# Designing a minibinder against a bacterial YdeI/OmpD-associated family protein

Target sequence: MAPTSPRRKRPRYPMPTFIEDALVETKLMAVYKSRPPYQQNDFTGWIARAKREDTRQSRLTQMLNELERGDTYMKMAWRRKSQ

Starting binder: MKKKMKKILKKAIKFLKKIKKVLKKAKLDDEEQEYFTHLYKMLKRSVKEIKKVLKSGESDKEEAEEIQEEFEDTLDYADDHKDEIDDLLAEINQ

Here is the predicted structure of the unmutated complex.
């Protein structure tokens, strides 16, 4: 592994069980996995970083809603790039 | 509420300036370009919403609280990128 100009990237967050369960229950896991890698890590890290349970659940709900809509990311318009 | 909103607003404007410089001058791959563009737009929208609340003097109290909470969440999300932004700014100055 050759050293390159280091950029301090955010940690990769393993998916907590409650997020996994929610994605399976709503049948949105495939949609989640289809998002760009930065969005997957952002959602998981953002939800896991919540200090309060009600904040964590609110962030989870927001992610699920945005995945279901398909045209938003963090309350902004987003469109998947064509292949 | 208004005092806290102004403090958060100043912090968000500082982030916007840094992100704009990164987008204009840093060497970004396609993924980095996309997510810094989204981060910039998200913060800019939140700044506009907070400025409207502050300018009007008084919105519905419940609505103003929701806007403040959303703004705080947005700023927490932006802050998660702080180290990467600082590193990119350092690259520009090399």
């Amino acid at each position: 592994m050759a050293p390159t100009s280091p950029r301090r990237k955010r940690p990769r967050y393993p998916m907590p069980t409650f997020i996994e369960d929610a994605l399976v229950e709503t049948k949105l896991m495939a949609v989640y996995k289809s998002r760009p890698p930065y969005q997957q890590n952002d959602f998981t890290g953002w939800i896991a970083r919540a200090k309060r349970e009600d904040t964590r659940q609110s962030r989870l709900t927001q992610m699920l809603n945005e995945l279901e809509r398909g045209d938003t990311y963090m309350k902004m318009a987003w469109r998947r790039k064509s292949q | 509420m208004k005092k806290k909103m102004k403090k958060i607003l100043k912090k968000a404007i500082k982030f916007l300036k840094k992100i704009k410089k990164v987008l204009k001058k840093a060497k970004l791959d396609d993924e980095e370009q996309e997510y810094f563009t989204h981060l910039y737009k998200m913060l800019k929208r939140s700044v506009k919403e907070i400025k409207k609340v502050l300018k009007s003097g008084e919105s519905d109290k419940e609505e103003a609280e929701e806007i403040q909470e959303e703004f705080e969440d947005t700023l927490d999300y932006a802050d998660d990128h702080k180290d990467e932004i600082d590193d990119l700014l350092a690259e520009i100055n090399q």

All the structures and binding outcomes here were computed from models of the complex, not measured.

## Helix 2 and the target's Y38

The first mutant changed E to D at position 31 and Y to Q at position 35. In helix 2 of the binder, both old residues packed on target Y38, and E31 also hydrogen-bonded to its backbone. With these mutations introduced, the predicted verdict was a large improvement, and this became the running best. D31 kept those contacts, reached target P37 and formed a salt bridge with target R10. Q35 still touched target Y38 while hydrogen-bonding to target R10 and D42. Smaller polar side chains probably suited these charged neighbours, though neither mutation was tested alone.

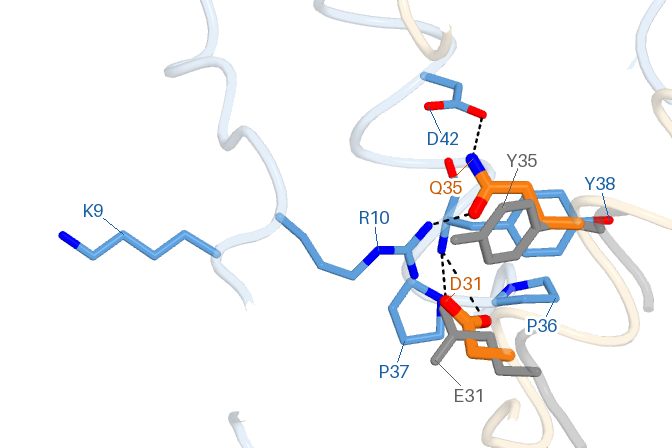
E to D at position 31 and Y to Q at position 35 near target R10, P37, Y38 and D42, with old side chains gray, new ones orange and target residues blue. In every panel, a dashed line is a polar contact in that particular model; the text goes by what most predictions agree on, which may be fewer bonds.

Next came E to D at position 34 and Q to N at position 35, each a carbon shorter. Binder E34 had hydrogen-bonded to target Y38 and W78, and Q35 to target R10 and D42. The pair was worth a look because it left predicted binding about the same, so the running best stayed. Both residues still packed on target Y38, but of those hydrogen bonds only the one to Y38 survived. New salt bridges from binder D76 and D80 to target R49 and R10 may have compensated.

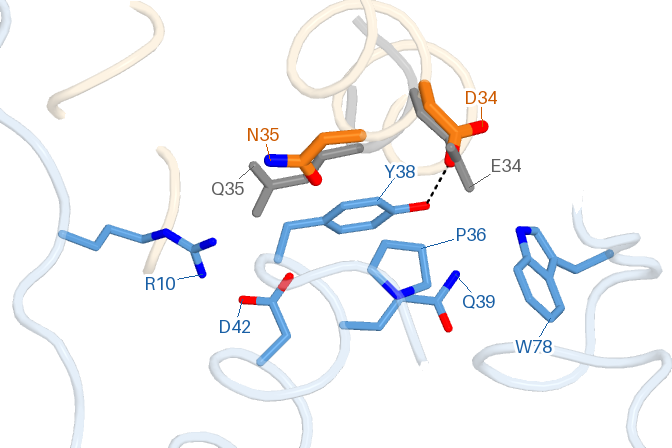
E to D at position 34 and Q to N at position 35, with target R10, Y38, D42 and W78.

## Helix 2 and the target's Y73–W78 loop

Another mutant combined E to M at position 34, H to L at position 38 and E to Q at position 91. Binder E34 had bonded to target Y38 and W78, H38 had contacted target Y73 and M76, and E91 had paired with target R7. Checked in silico, it looked like a downgrade and was dropped. M34 and L38 both packed against the loop, but Q91 lost touch with the target, the binder shifted, and its D31 lost several contacts. Hydrophobic packing apparently did not repay the lost polar interactions.

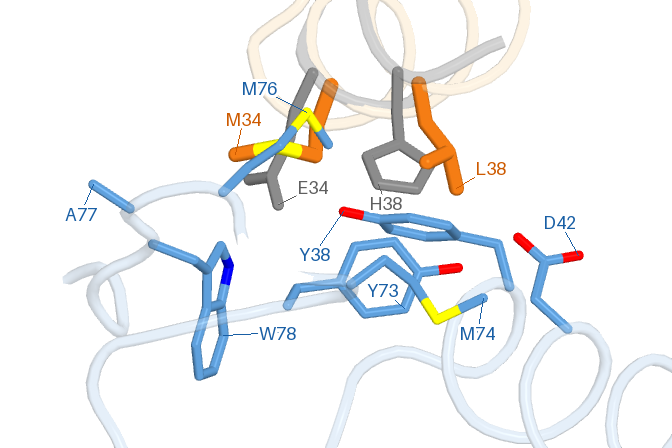
E to M at position 34 and H to L at position 38 near target Y38, Y73, M76 and W78, with the old binder overlaid on the new pose.

Then came H to F at position 38, M to Q at position 42 and E to K at position 58. Binder H38 had packed on target Y73 and M76 and bonded to the Y73 backbone, M42 had touched target M74, and E58 had no steady contact. With this trio, the binder was expected to bind more tightly, and it became the running best. In a shifted pose, F38 packed on target Y73, M76 and W78, while Q42 touched target M76 and hydrogen-bonded to the target's A77 backbone. K58 made no steady contact either. A phenyl ring plausibly suited this aromatic and methionine patch, with glutamine satisfying the backbone beside it.

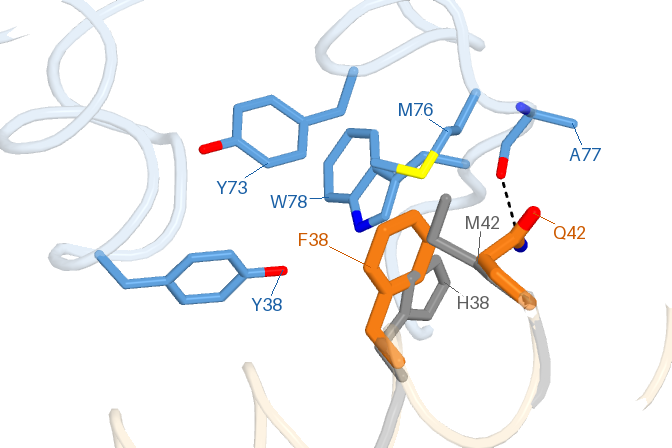
H to F at position 38 and M to Q at position 42 beside target Y73, M76, A77 and W78, with the old binder overlaid on the new pose.

## Acidic residues facing the target's N-terminal stretch

The next mutant carried D to G at position 29, E to Q at position 34 and D to Y at position 87. Binder D29, in a loop, had no steady contact, E34 packed on target P36 and Y38, and D87 paired with target R8. According to the prediction, this made the binder far worse at holding the target, and it was discarded. The binder docked differently, with Q34 on target Y38 and Y73 and Y87 along target P6, R7 and R8. Removing three negative charges probably weakened the attraction to this basic target.

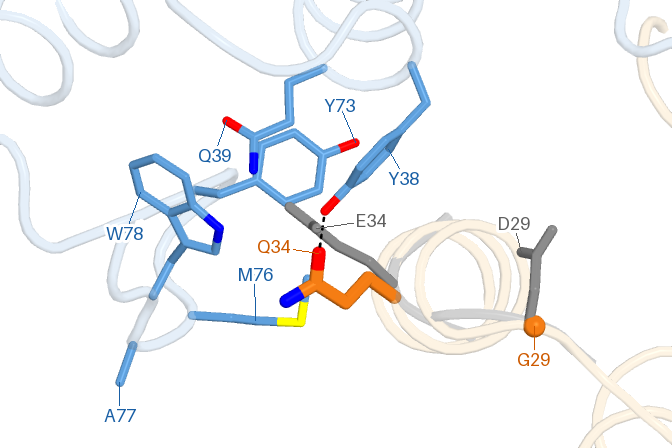
E to Q at position 34 and D to G at position 29, with target Y38, Y73 and W78 and the old binder overlaid on the new pose.

D to W at position 31 was tried with T to M at position 74 and Y to M at position 77. Binder D31 had contacted target R10, P37 and Y38. In helix 3, T74 packed on target M76, while Y77 hydrogen-bonded to target D42 and Y73 and packed on the Y73–M76 stretch. Once these were introduced, the computed verdict was severe impairment. No reliable complex emerged, so there were no new contacts to read. Disturbing both helices' anchors at once may have been too much.

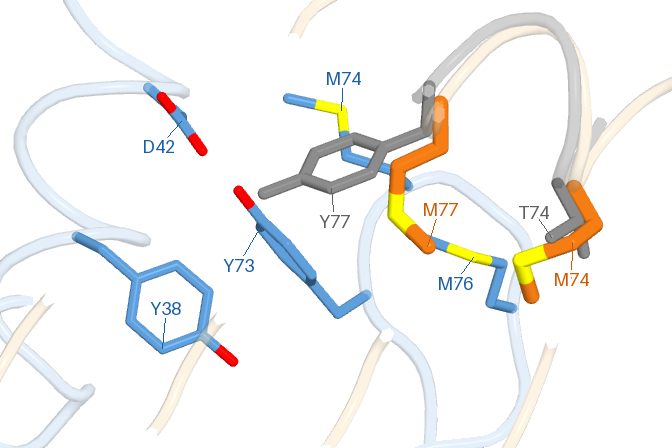
Y to M at position 77 and T to M at position 74, overlaid on the earlier pose beside target D42, Y73, M74 and M76.

Another mutant paired D to K at position 31 with D to E at position 80. Binder D31 had a salt bridge to target R10, whereas D80 only grazed target W46. This one was notable for a large predicted loss of binding, and the running best stood. The model again found no convincing placement. Charge repulsion between binder K31 and target R10 was the likelier cause, though it was not isolated.

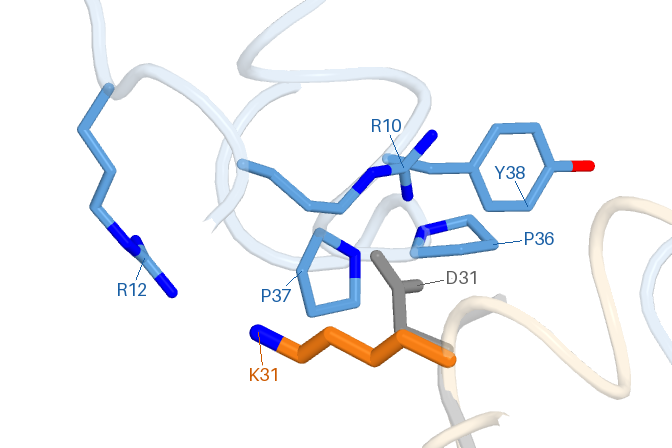
D to K at position 31, overlaid on the earlier pose near target R10, R12, P37 and Y38.

Next were D to E at position 29, Q to L at position 35 and E to Q at position 84. Binder D29 had no steady partner, Q35 hydrogen-bonded to target R10, and E84 formed a salt bridge with that same arginine. Checked in silico, the set looked like a downgrade and was not kept. E29 touched target K9 and L35 retained packing on target Y38, but Q84 lost contact and binder D87 let go of target R8. Taking two polar partners from target R10 was probably costly.

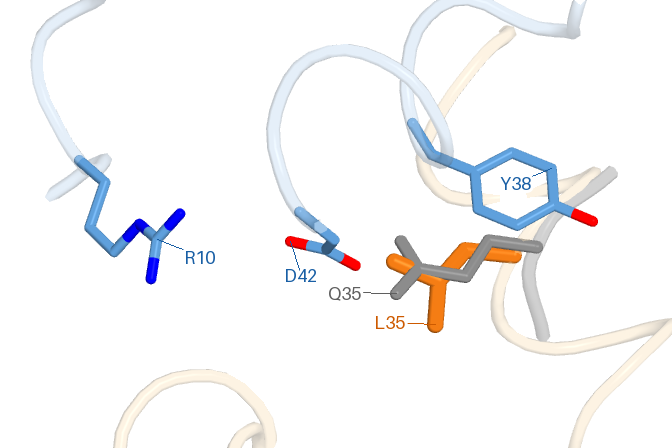
Q to L at position 35, with target R10, Y38 and D42.

A further mutant had D to M at position 29, E to K at position 34 and D to Y at position 87. Binder D29 had no regular contact, E34 rested on target P36 and Y38, and D87 paired with target R8. With these changes, the binder was expected to bind less tightly, leaving the running best in place. M29 packed on target R10 and Y87 on target R8, while K34 hardly reached target Y38. Lost negative charge was again a plausible reason, although the contacts did not explain why this fared less badly than the earlier mutant at these positions.

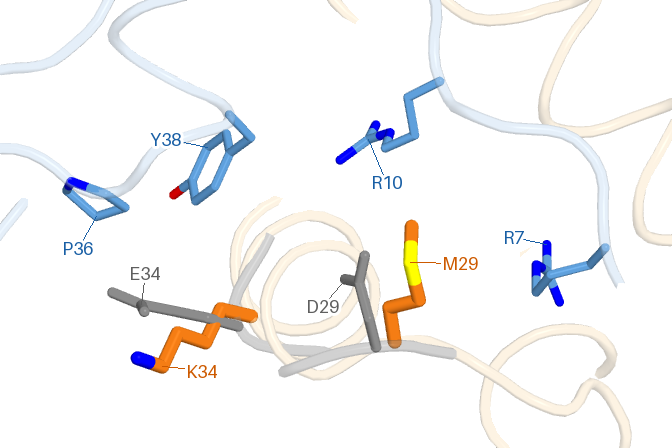
E to K at position 34 and D to M at position 29, with target R7, R10, P36 and Y38.

## The rim and the centre of the interface

S to D at position 56 came with D to E at position 83. Neither binder residue had a steady target contact. According to the prediction, the pair made the binder no better or worse at holding the target, and it was not carried forward. The replacements also stayed clear, suggesting that extra negative charge did little away from the interface.

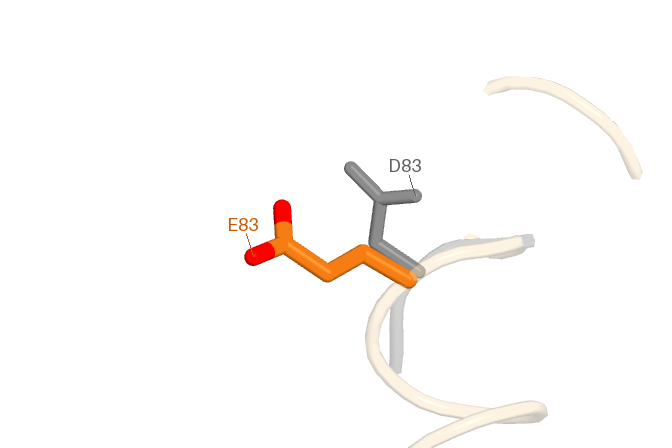
D to E at position 83, with no target residue close enough to draw.

The following mutant changed E to K at position 32, Q to L at position 35 and F to L at position 38. Binder E32 had brushed target R10, Q35 had hydrogen-bonded to it, and F38 had packed on target Y73, M76 and W78. With all three introduced, the modelled verdict was major impairment, so none was kept. No dependable binding arrangement was found. A positive charge near target R10, a lost hydrogen bond and a missing ring could each have contributed.

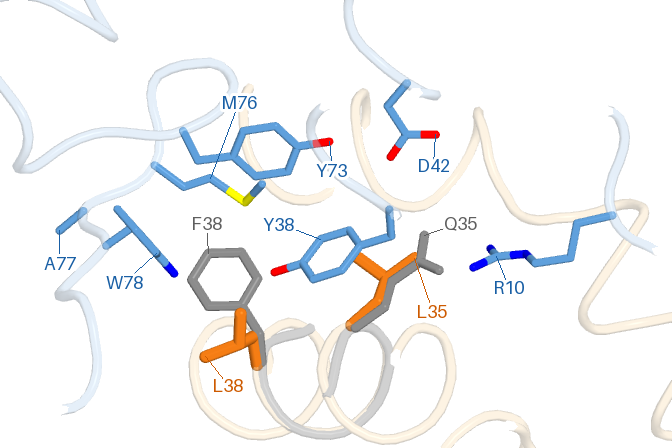
F to L at position 38 and Q to L at position 35, overlaid on the earlier pose with target R10, Y38, Y73, M76 and W78.

D to W at position 29 was combined with Y to M at position 77. Binder D29 had no steady contact, while Y77 both packed on the target loop and hydrogen-bonded to target D42 and Y73. The pair deserved a look because it sharply impaired predicted binding, and it was set aside. W29 reached target P3 and R7, and M77 packed on target D42, W46 and M74 without hydrogen bonds. The binder shifted and its D31 lost several contacts, suggesting that the tyrosine had helped hold it in register.

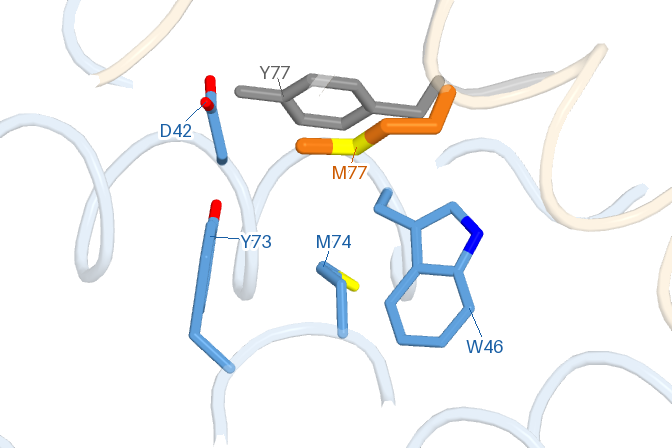
Y to M at position 77 near target D42, W46, Y73 and M74, with the old binder overlaid on the new pose.

Then came E to D at position 32 and Q to F at position 42. Binder E32 had only skimmed target R10, and Q42 had packed on target M76 and bonded to the target's A77 backbone. Checked in silico, this looked like a big downgrade and was dropped. D32 paired with target R7 and K9, and F42 packed on target M74 and M76, but the binder moved and its D31 lost several contacts. Phenylalanine could not supply the backbone hydrogen bond, which may have let the pose slip.

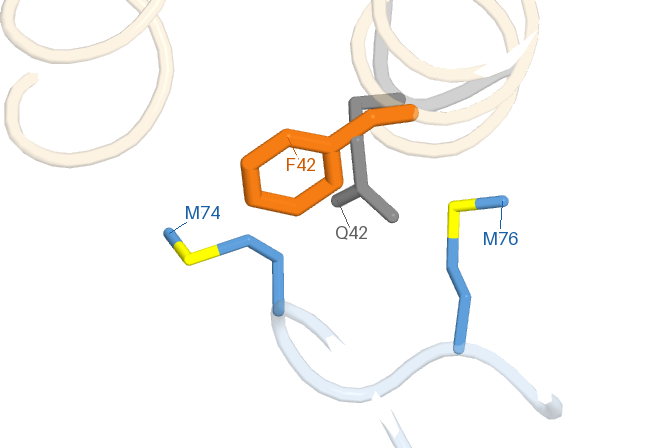
Q to F at position 42 beside target M74 and M76, with the old binder overlaid on the new pose.

## Around the target's R10 and D42

The next mutant changed E to A at position 32 and E to Q at position 34. Binder E32 lay just within reach of target R10, and E34 packed on target P36 and Y38. With this pair, the binder was expected to bind far less tightly, so the running best held. A32 still grazed target R10, and Q34 kept target Y38 but lost P36. Such small contact changes hardly explained the drop, so the two lost charges may have mattered at longer range.

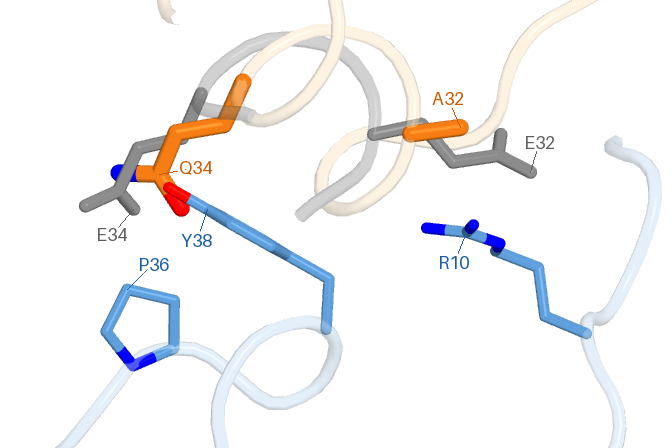
E to Q at position 34 and E to A at position 32, with target R10, P36 and Y38.

E to D at position 32 returned, now with D to P at position 73 and D to M at position 80. Binder E32 and D80 had made only glancing contact with target R10 and W46 respectively, and D73 had packed on target K75. According to the prediction, the trio made the binder better at holding the target, and it became the running best. D32 formed a salt bridge with target R10, P73 stayed on target K75, and M80 packed on target D42. Binder D29 gained a salt bridge to target K9, while D87 lost its own to target R8. Better charge pairing and one fewer acid near target D42 may both have helped. Proline usually strains a helix, and its own effect was not isolated.

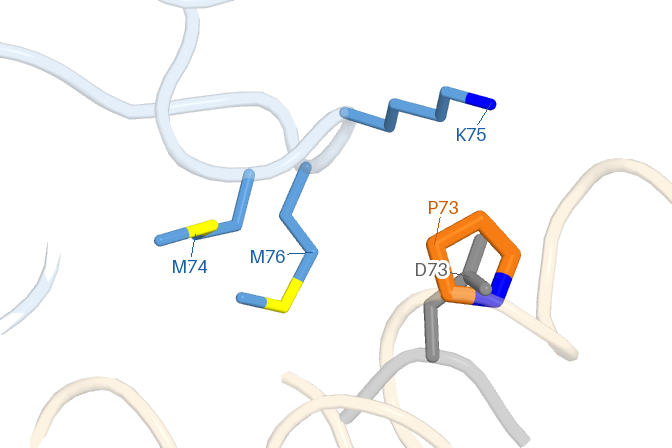
D to P at position 73, with target M74, K75 and M76.

D to L at position 32 was then paired with Y to F at position 77. Binder D32 had paired with target R10, and Y77 had hydrogen-bonded to target D42 and Y73. When these were introduced, the predicted verdict was a large impairment, and both were discarded. L32 merely packed on target R10, F77 packed on target Y73 and M76 without hydrogen bonds, and binder D29 lost its salt bridge. Packing alone seemed a poor substitute for the carboxylate and hydroxyl.

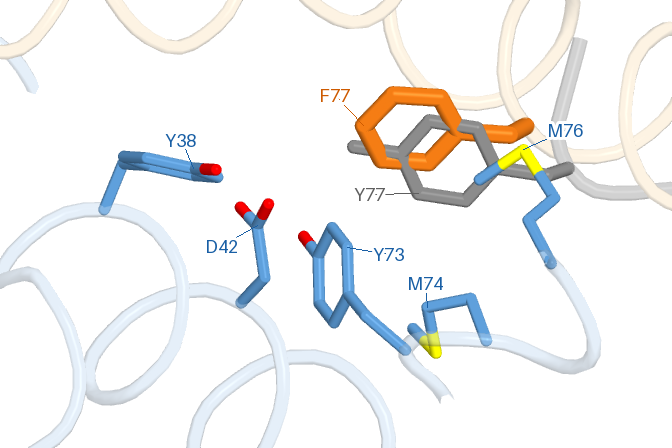
Y to F at position 77, with target D42, Y73, M74 and M76.

Another mutant combined D to E at position 31, E to A at position 34 and P to S at position 73. Binder D31 had contacted target P37 and Y38, E34 target P36 and Y38, and P73 target K75. It was worth a look because it impaired predicted binding, leaving the running best unchanged. E31 added salt bridges to target R10 and R12, but A34 lost target P36, S73 scarcely touched the loop, and binder D29 lost its bridge to target K9. Those losses apparently outweighed the gains.

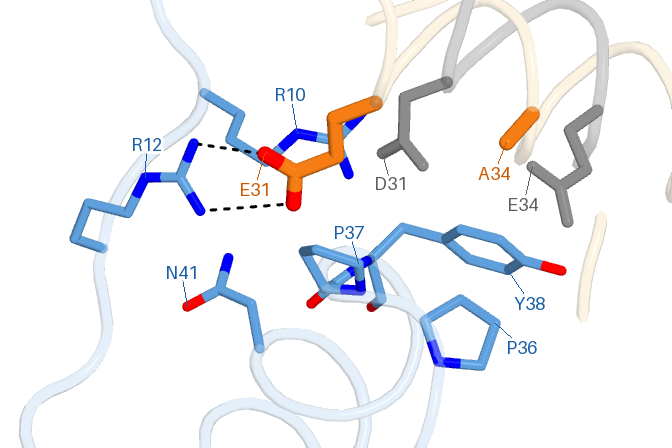
D to E at position 31 and E to A at position 34, with target R10, R12, P36, P37 and Y38.

## What this target wants

The best design overall carried D31, D32, Q35, F38, Q42, K58, P73 and M80. It was predicted to bind far better than the start, with a confidently modelled interface.

Final binder: MKKKMKKILKKAIKFLKKIKKVLKKAKLDDDDQEQFTFLYKQLKRSVKEIKKVLKSGKSDKEEAEEIQEEFEPTLDYADMHKDEIDDLLAEINQ

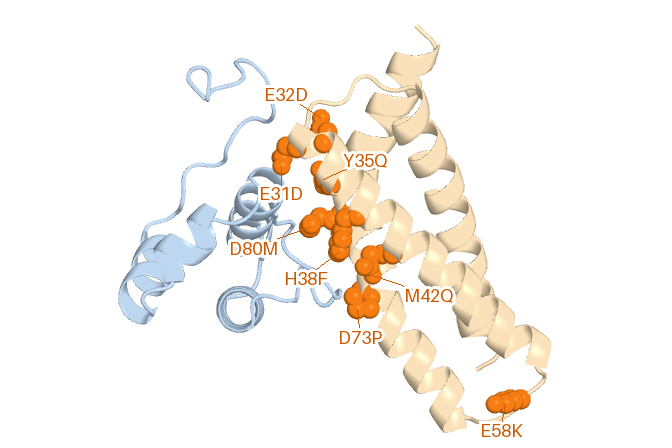
The final complex, with the target pale blue, the binder pale orange and side chains that differ from the start as orange spheres.

Since mutations always came in groups, the preferences at single positions were inferences. The predictions favored acids facing the target's basic stretch, with binder D29 at target K9 and binder D32 and E84 at target R10. Around target P36–Y38, they favored D31, an acid at position 34 and a polar Q35. Every mutant that removed the negative charge at position 34 fared worse.

Against the target's Y73–W78 loop, the predictions favored an aromatic F38, Q42 for its backbone hydrogen bond, and Y77 with both its ring and its hydroxyl. Binder P73 and T74 added packing on the loop, while M80 and H81 met target D42.

The predictions argued against lysine at binder positions 31, 32 and 34, and against trading hydrogen bonds or salt bridges for hydrophobic contact at positions 32, 35, 42 and 77.